Edits to a minibinder against a bacterial Knr4/Smi1-like protein

The target was a bacterial Knr4/Smi1-like domain-containing protein.

Target sequence: MLSQKIINKILETGFYFDDEFDFEKNKIVLTQESREWFRDNLGLKYLNSAFVDFYSFCSGGCGPNDNADCLYGLEEICEDYKQSFHADDYPNITDRYLQISSIEGEGSYFYDKKTDAVYDVDWGDMDDFMAGRLKPIFTSFYDFLEWYYSEED

Starting binder sequence: SYRKQYEKLVKRIEKAMKKTFEVADEVEKAGGKDEDLKKELRFLLKGHYKDFLWAKKWALKYPDEEIKKQMLKEINEALEVLKRLSQ

Here is the predicted structure of the unmutated complex.
Amino acid sequence: MLSQKIINKILETGFYFDDEFDFEKNKIVLTQESREWFRDNLGLKYLNSAFVDFYSFCSGGCGPNDNADCLYGLEEICEDYKQSFHADDYPNITDRYLQISSIEGEGSYFYDKKTDAVYDVDWGDMDDFMAGRLKPIFTSFYDFLEWYYSEED
Amino acid sequence: SYRKQYEKLVKRIEKAMKKTFEVADEVEKAGGKDEDLKKELRFLLKGHYKDFLWAKKWALKYPDEEIKKQMLKEINEALEVLKRLSQ
């Protein structure tokens, strides 16, 4: 479940879907069918997660931290899942990983569907990433969101 | 607002493209013989193309038709350049 702090920051952006949000309770509301959509369309195994809550509600966009990548919306993630531009070099990449951010300089954020972790992967490190030699920047998507929407230090 | 988000997105893509031009220069300096740099350049160019397509979706939602027209012109020019460079 996303914190009220994160929800309020998403609402301030205006980049969200009204259908999945109860404005009286200030709460994301998902049916089991809506959660199962993520399994069927993105290959997710864990449907009660911050990732599903976030992308059911948020259209993506640029966060408050100027040094962080802008996040793709659900449509862009689905397009990459169906036809990843990395697939020629890494044909099975979307079995495990979803690219979730714009390309800003040296690489992109990747979400690990198996572990819920987030990686910040430079393009020069893609072989190491696919070999399992990189460490994630966050071990959970919830912690990534807490960082992503934090005020800049 | 769509305008502020669009401006942030495009500014960040353009900043990233400056790095990409540096990589392209390094590929040329190596005479096209550095296969790792060529692979990096290909990923960067494809990614920028995808990111400008994303920015185009935001521009299409912008309410002011004259500003939208200017946004789309700039994006379409960038997409055409990136398409040529990506072959």
């Amino acid at each position: 479940m996303l914190s009220q702090k994160i929800i309020n920051k998403i609402l301030e952006t205006g980049f969200y879907f009204d259908d999945e949000f109860d404005f009286e309770k200030n709460k994301i509301v998902l049916t089991q069918e809506s959660r199962e959509w993520f399994r069927d369309n993105l290959g997710l195994k864990y449907l009660n997660s911050a990732f599903v809550d976030f992308y059911s509600f948020c259209s993506g966009g640029c966060g408050p931290n100027d040094n962080a990548d802008c996040l793709y919306g659900l449509e862009e993630i689905c397009e990459d899942y169906k036809q990843s531009f990395h697939a020629d070099d890494y044909p099975n990449i979307t079995d495990r990983y979803l690219q979730i951010s714009s390309i800003e300089g040296e690489g992109s954020y990747f979400y690990d569907k198996k572990t819920d972790a987030v990686y910040d992967v430079d393009w020069g490190d893609m072989d190491d990433f696919m070999a399992g030699r990189l460490k994630p920047i966050f071990t959970s998507f919830y912690d990534f969101l807490e960082w992503y929407y934090s005020e800049e230090d | 607002s769509y305008r502020k988000q669009y401006e942030k997105l495009v500014k960040r893509i353009e900043k990233a493209m400056k790095k990409t031009f540096e990589v392209a220069d390094e590929v040329e300096k190596a005479g096209g013989k550095d296969e790792d740099l060529k692979k990096e350049l290909r990923f960067l160019l494809k990614g920028h193309y995808k990111d400008f397509l994303w920015a185009k979706k935001w521009a299409l939602k912008y309410p002011d038709e004259e500003i939208k027209k200017q946004m789309l012109k700039e994006i379409n020019e960038a997409l055409e350049v990136l398409k040529r460079l990506s072959q």

All structures and outcomes described here were computed, and none was measured in an experiment.

The first design carried K50Y, which was predicted to reduce binding. In the binder's second helix, Lys50 had lain against the target's Tyr72 and Phe85 and formed a salt bridge with its Asp80. The variant could not be placed reliably, but a neutral tyrosine cannot make that bridge, which may explain the loss. The starting binder remained the best design so far.

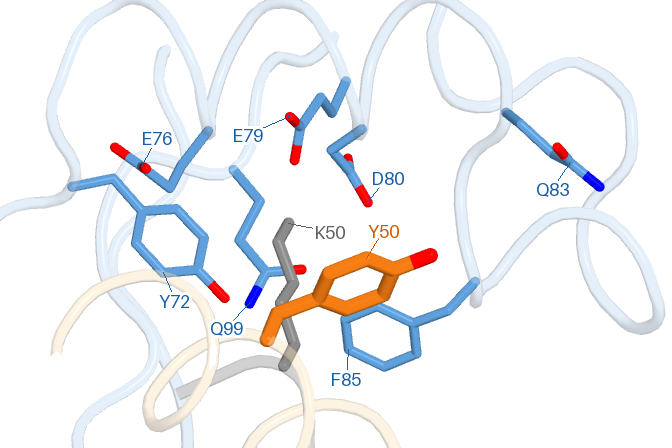
K50Y near target Tyr72, Asp80 and Phe85, with the old side chain in gray, the new one in orange and target residues in blue. Here and below, any dashes link polar atoms that lie close in one sampled model; the text goes by what most predictions agree on, which may be fewer bonds.

The form with R12E and K50I was modelled to grip the target far less tightly, and was dropped. Arg12, in the binder's first helix, had touched target Asp66, Cys70 and Glu104. No trustworthy pose emerged, though placing glutamate among acids and removing the charge at binder position 50 could both have hurt.

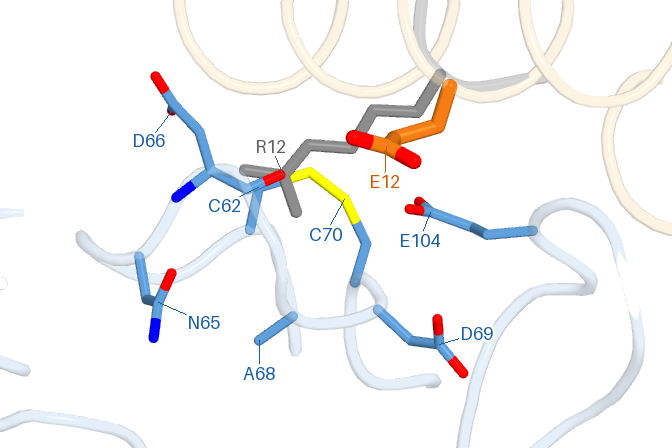
R12E laid onto the earlier design's pose, near target Asp66, Cys70 and Glu104.

Together, K19R and Y62V improved predicted affinity. Lys19, in the binder's first helix, had only grazed target Gly105 and Glu106, whereas arginine lay against Glu106 and formed a salt bridge with it. Binder loop position 62 made no steady contact before or after, so arginine's longer reach was the likelier explanation, though it was not isolated. Both edits were carried forward.

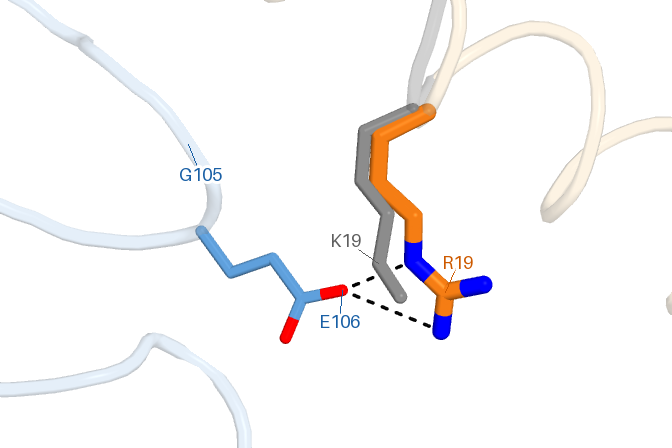
K19R beside target Gly105 and Glu106.

Compared with the best design so far, K50R with K57R was predicted to reduce affinity. Binder Arg50 kept the bridge to target Asp80 but left Tyr72. Further along the second helix, Lys57 had paired with target Glu75, Glu76 and Glu79, while Arg57 reached only Glu76. The thinner charge pairing may have mattered, and neither edit was kept.

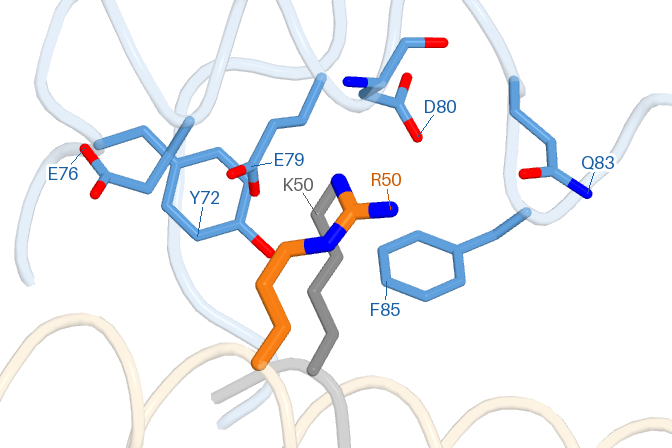
K50R among target Tyr72, Asp80 and Phe85.

With R12P, K39R and R42M, modelled engagement faded sharply and the binder shifted. Binder Pro12 gave up arginine's hydrogen bonds to the target backbone and its bridge to target Glu104, and proline also tends to break helices. In the second helix, Arg39 and Met42 made no steady contact, losing bridges to target Asp127 and Asp89, respectively. Any of these could have contributed, and all were discarded.

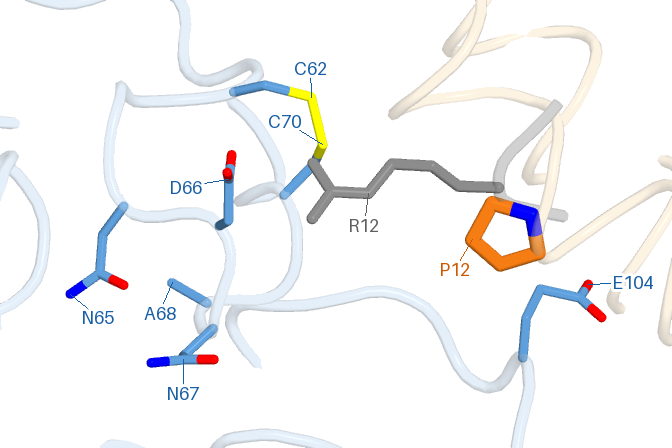
R12P near target Asn65, Asp66, Ala68 and Glu104.

Next came R19L, and the prediction was weaker binding. Leucine only brushed target Glu106, where arginine had made a salt bridge. This single edit suggested that the acidic loop preferred a long, positive partner to a hydrophobic one, and the binder kept Arg19.

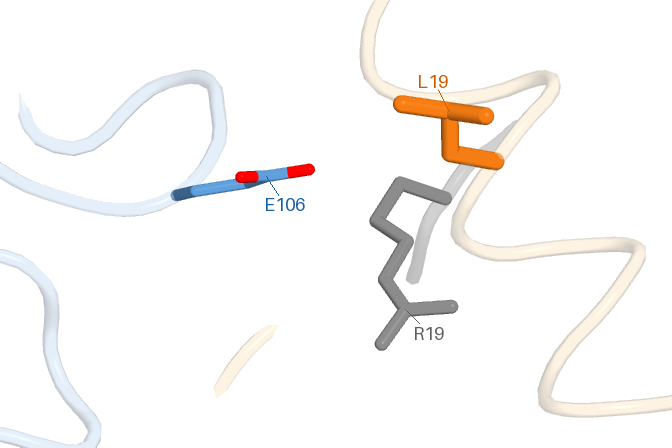
R19L beside target Glu106.

The binder bearing H48N and K50R was expected to hold the target less tightly. Its Asn48, in the second helix, made fuller contact with target Ile103 than histidine had, and its Arg50 hydrogen-bonded to target Tyr72 while still bridging to Asp80. These local contacts did not explain the decline, although binder Arg12 lost bonds to the target backbone elsewhere. The design was set aside.

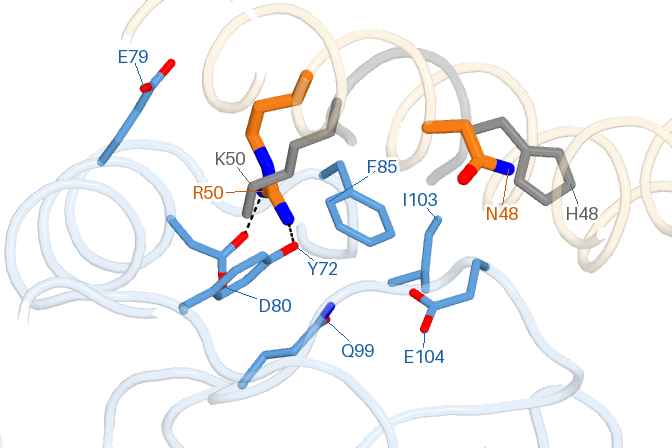
K50R and H48N with target Tyr72, Asp80, Phe85 and Ile103.

The pair R12F and W54F weakened computed affinity and was not retained. Binder Phe12 touched target Ser102 and Glu104 but lacked arginine's polar bonds. In the second helix, Phe54 still met target Leu71, Tyr72 and Glu76, but lost tryptophan's contacts with Gly61, Cys70 and Ser102 and its hydrogen bond to Glu76. The smaller ring plausibly covered this surface less well, though the edits were not separated.

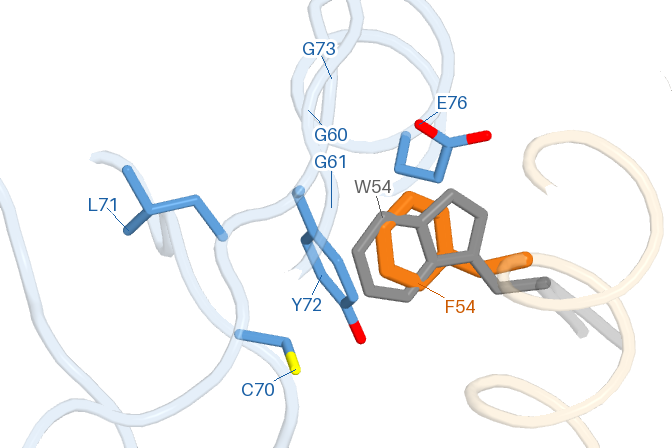
W54F near target Gly61, Cys70, Tyr72 and Glu76.

Relative to the best design so far, K4R, E40R and K50R were predicted to enhance affinity. In the binder's first helix, Lys4 had made no lasting contact, whereas Arg4 bonded to the backbone of target Gly63 and Pro64 and bridged to Asp66. In the second helix, Glu40 had sat near the like charge of target Glu106, and Arg40 turned that probable repulsion into a salt bridge. Binder Arg50 again bonded to target Tyr72 and Asp80. The pose shifted and no single edit could be credited, but better charge matching seemed a reasonable explanation. All three were carried forward.

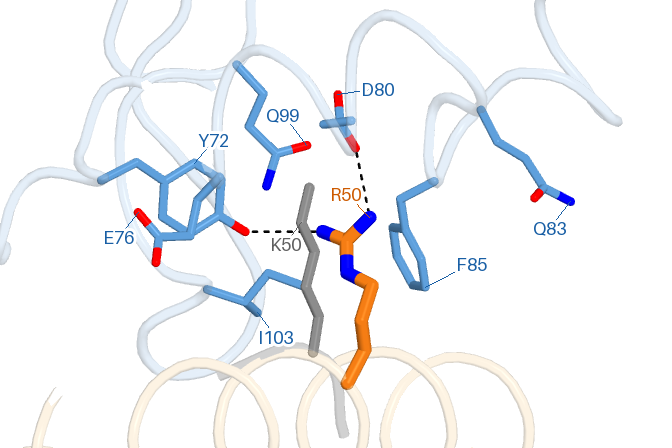
K50R with target Tyr72, Asp80 and Phe85.

Predicted engagement fell steeply for the variant with Q5W and R50H. In the binder's first helix, Trp5 lay against target Thr13 and Phe15, giving up glutamine's bond to the Cys62 backbone. Binder His50, shorter than arginine and mostly neutral, lost the bridge to target Asp80 and scarcely reached Tyr72 and Phe85. This was consistent with a need for positive charge at position 50, though Q5W may have shared the blame. Neither was kept.

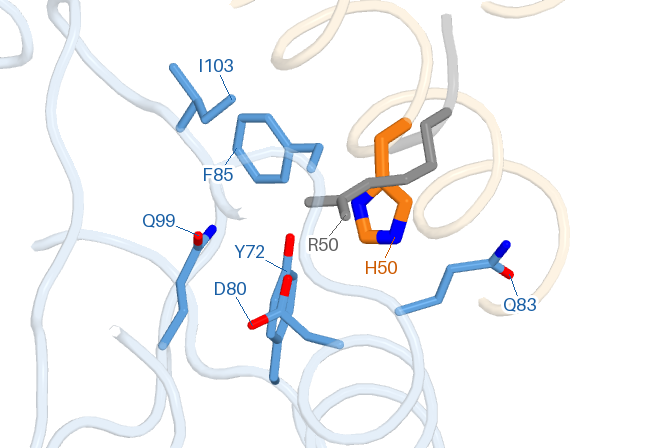
R50H near target Tyr72, Asp80 and Phe85.

For K57R alone, the prediction was stronger binding. In the best design so far, binder Lys57 had bridged only to target Glu75, while arginine paired with Glu75, Glu76 and Glu79. Its broad guanidinium group probably suited this acidic stretch of helix. The same edit had reached only Glu76 in an earlier design, so its value seemed to depend on its surroundings. This time it was carried forward.

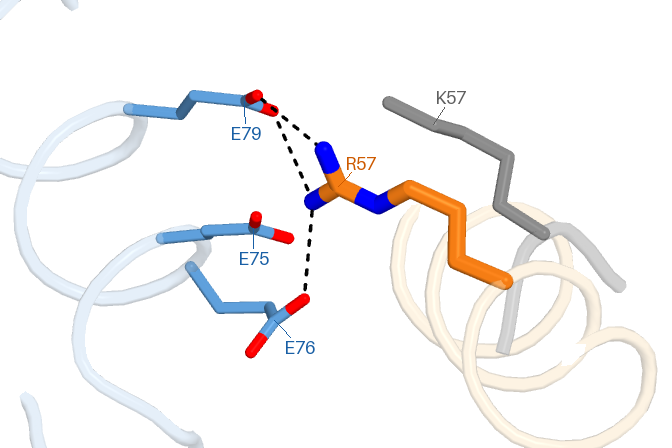
K57R facing target Glu75, Glu76 and Glu79.

The form with Q5H and K8Y was modelled to grip about as tightly as the best design so far. Binder His5 stayed against target Phe15 but lost Cys62. A helical turn away, Tyr8 traded lysine's bond to the backbone of target Gly63 for contact with Cys70. Gains and losses may have cancelled, and the edits were not adopted.

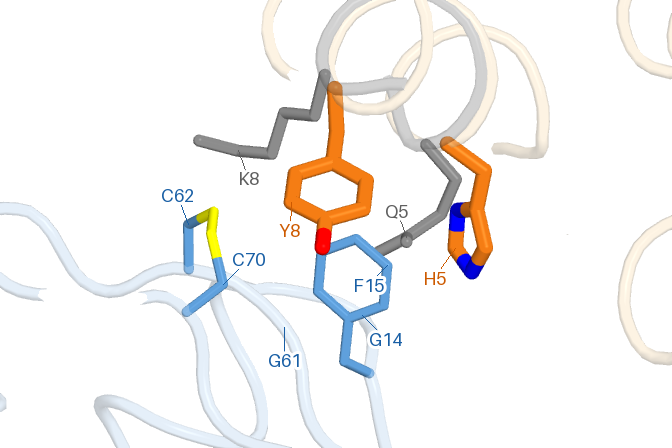
K8Y and Q5H near target Phe15, Cys62 and Cys70, with the old binder laid onto the new pose.

Combining D51Y and W58H, both in the second helix, greatly weakened predicted affinity. Binder Asp51 had hydrogen-bonded to target Tyr72 and the Ile103 backbone, and the bulkier tyrosine made neither bond. Binder His58 kept tryptophan's contact with target Phe15 but exchanged Gly61 for Ser59. The binder shifted, perhaps because a ring fitted poorly in the aspartate's polar site, although either edit could have been responsible. Both were dropped.

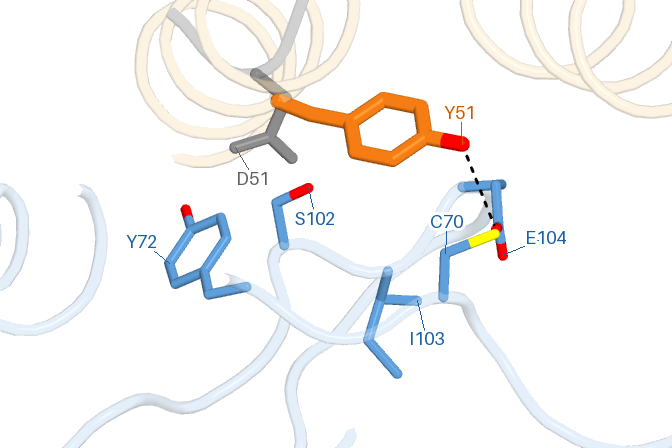
D51Y near target Cys70, Tyr72, Ser102 and Ile103.

Against the best design so far, R57H was predicted to reduce affinity greatly. Histidine merely skimmed target Glu75 and Glu76, arginine's bridges to these and Glu79 disappeared, and the pose moved. As a lone edit, it gave good grounds to infer that length and positive charge mattered here. The binder kept Arg57.

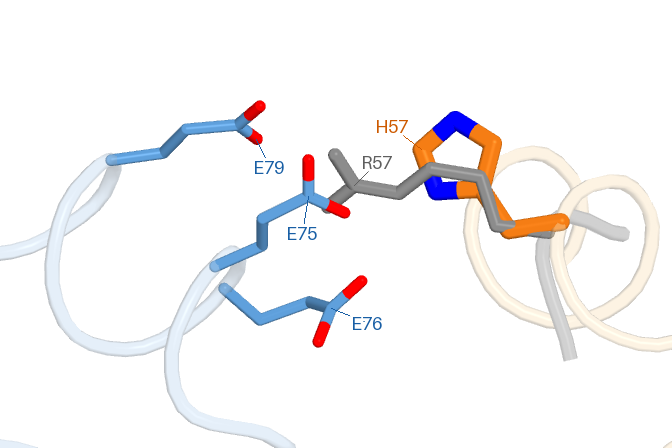
R57H facing target Glu75, Glu76 and Glu79.

The G47L variant's computed engagement dropped sharply. Gly47, in the binder's second helix, had hardly touched target Phe85 and Ile103, while leucine pressed against both and Trp123. However, nearby binder Leu44 lost contact with target Glu106 and Trp123. The added bulk may have crowded a close approach between the proteins, and glycine stayed.

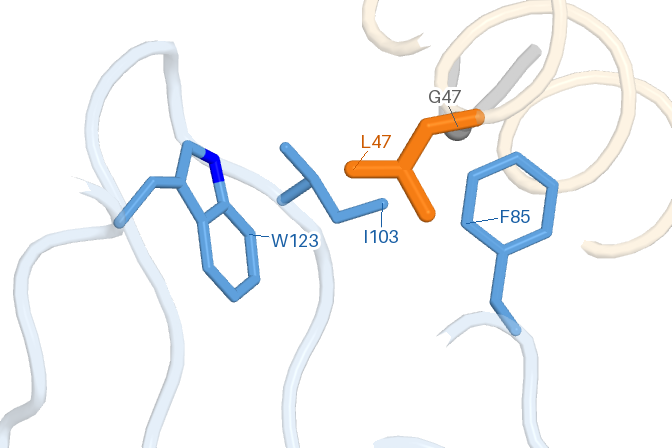
G47L among target Phe85, Ile103 and Trp123.

The design with Q5A and R12F was predicted to bind more strongly. Binder Ala5 kept target Phe15 but lost Cys62, and binder Phe12 kept target Ser102 but lost Cys70 and Glu104. Those changes did not account for the gain. Elsewhere, binder Trp54 picked up target Gly61 and Cys70, and binder Trp58 reached target Cys62, so the tryptophans may have settled more closely. Phe12 was evidently acceptable in this setting, and both edits were carried forward.

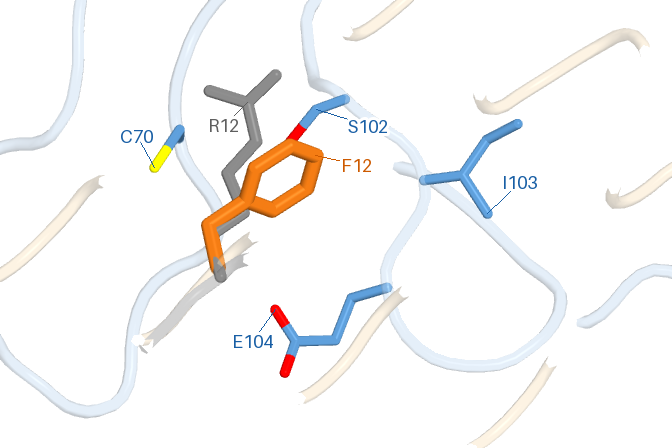
R12F near target Cys70, Ser102 and Glu104.

Introducing W54Y and K61R lowered modelled affinity. Binder Tyr54 gained a hydrogen bond to target Glu79 but lost Gly61 and Cys70, as phenylalanine had. At the end of the second helix, Arg61 left target Phe15 and Ser59 for Phe17 and a bridge to Glu75. This again hinted that position 54 needed the larger ring, though a second edit again clouded the comparison. Neither edit was kept.

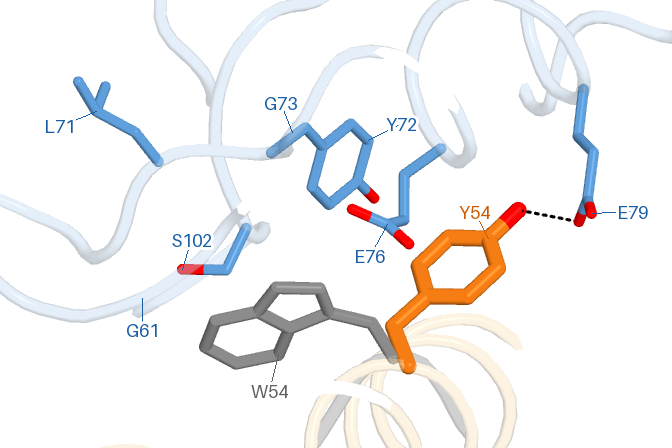
W54Y near target Gly61, Tyr72, Glu76 and Glu79.

The best design overall carried K4R, Q5A, R12F, K19R, E40R, K50R, K57R and Y62V. It was predicted to bind far better than the starting binder, with a confidently modelled interface.

Final binder sequence: SYRRAYEKLVKFIEKAMKRTFEVADEVEKAGGKDEDLKKRLRFLLKGHYRDFLWAKRWALKVPDEEIKKQMLKEINEALEVLKRLSQ

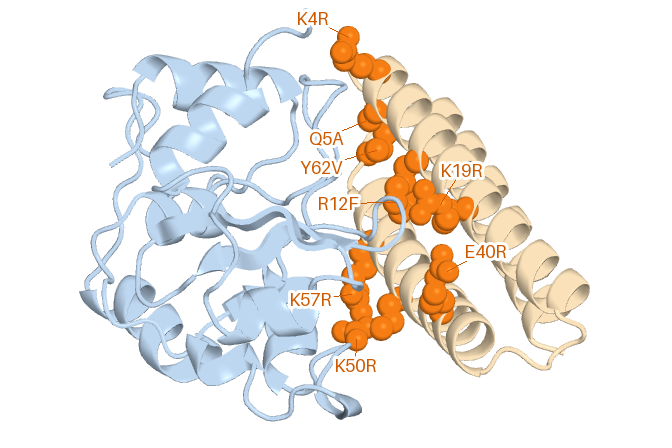
The final complex, with the target in pale blue, the binder in pale orange and side chains that differ from the start as orange spheres.

Overall, the predictions favored long, positive side chains facing the target's acids. Single edits supported binder Arg57 against target Glu75, Glu76 and Glu79, and binder Arg19 against target Glu106. Combined edits supported binder Arg4, Arg40 and Arg50, facing target Asp66, Glu106 and Asp80, respectively. The favored designs also kept large aromatics, Trp54 and Trp58, over the target surface around Phe15, Gly61 and Tyr72, and a small hydrogen-bond acceptor, Asp51, beside target Tyr72 and Ile103. Binder Phe43 and Leu44 covered target Trp123 but were never varied, while binder Ala5 and Phe12 were favored as a pair.

The predictions argued against leucine in place of binder Gly47 or Arg19, and histidine in place of Arg57. Less certainly, because other edits came with them, they disfavored neutral residues at binder position 50, smaller rings at 54 or 58, tyrosine at 51, and proline or glutamate at 12.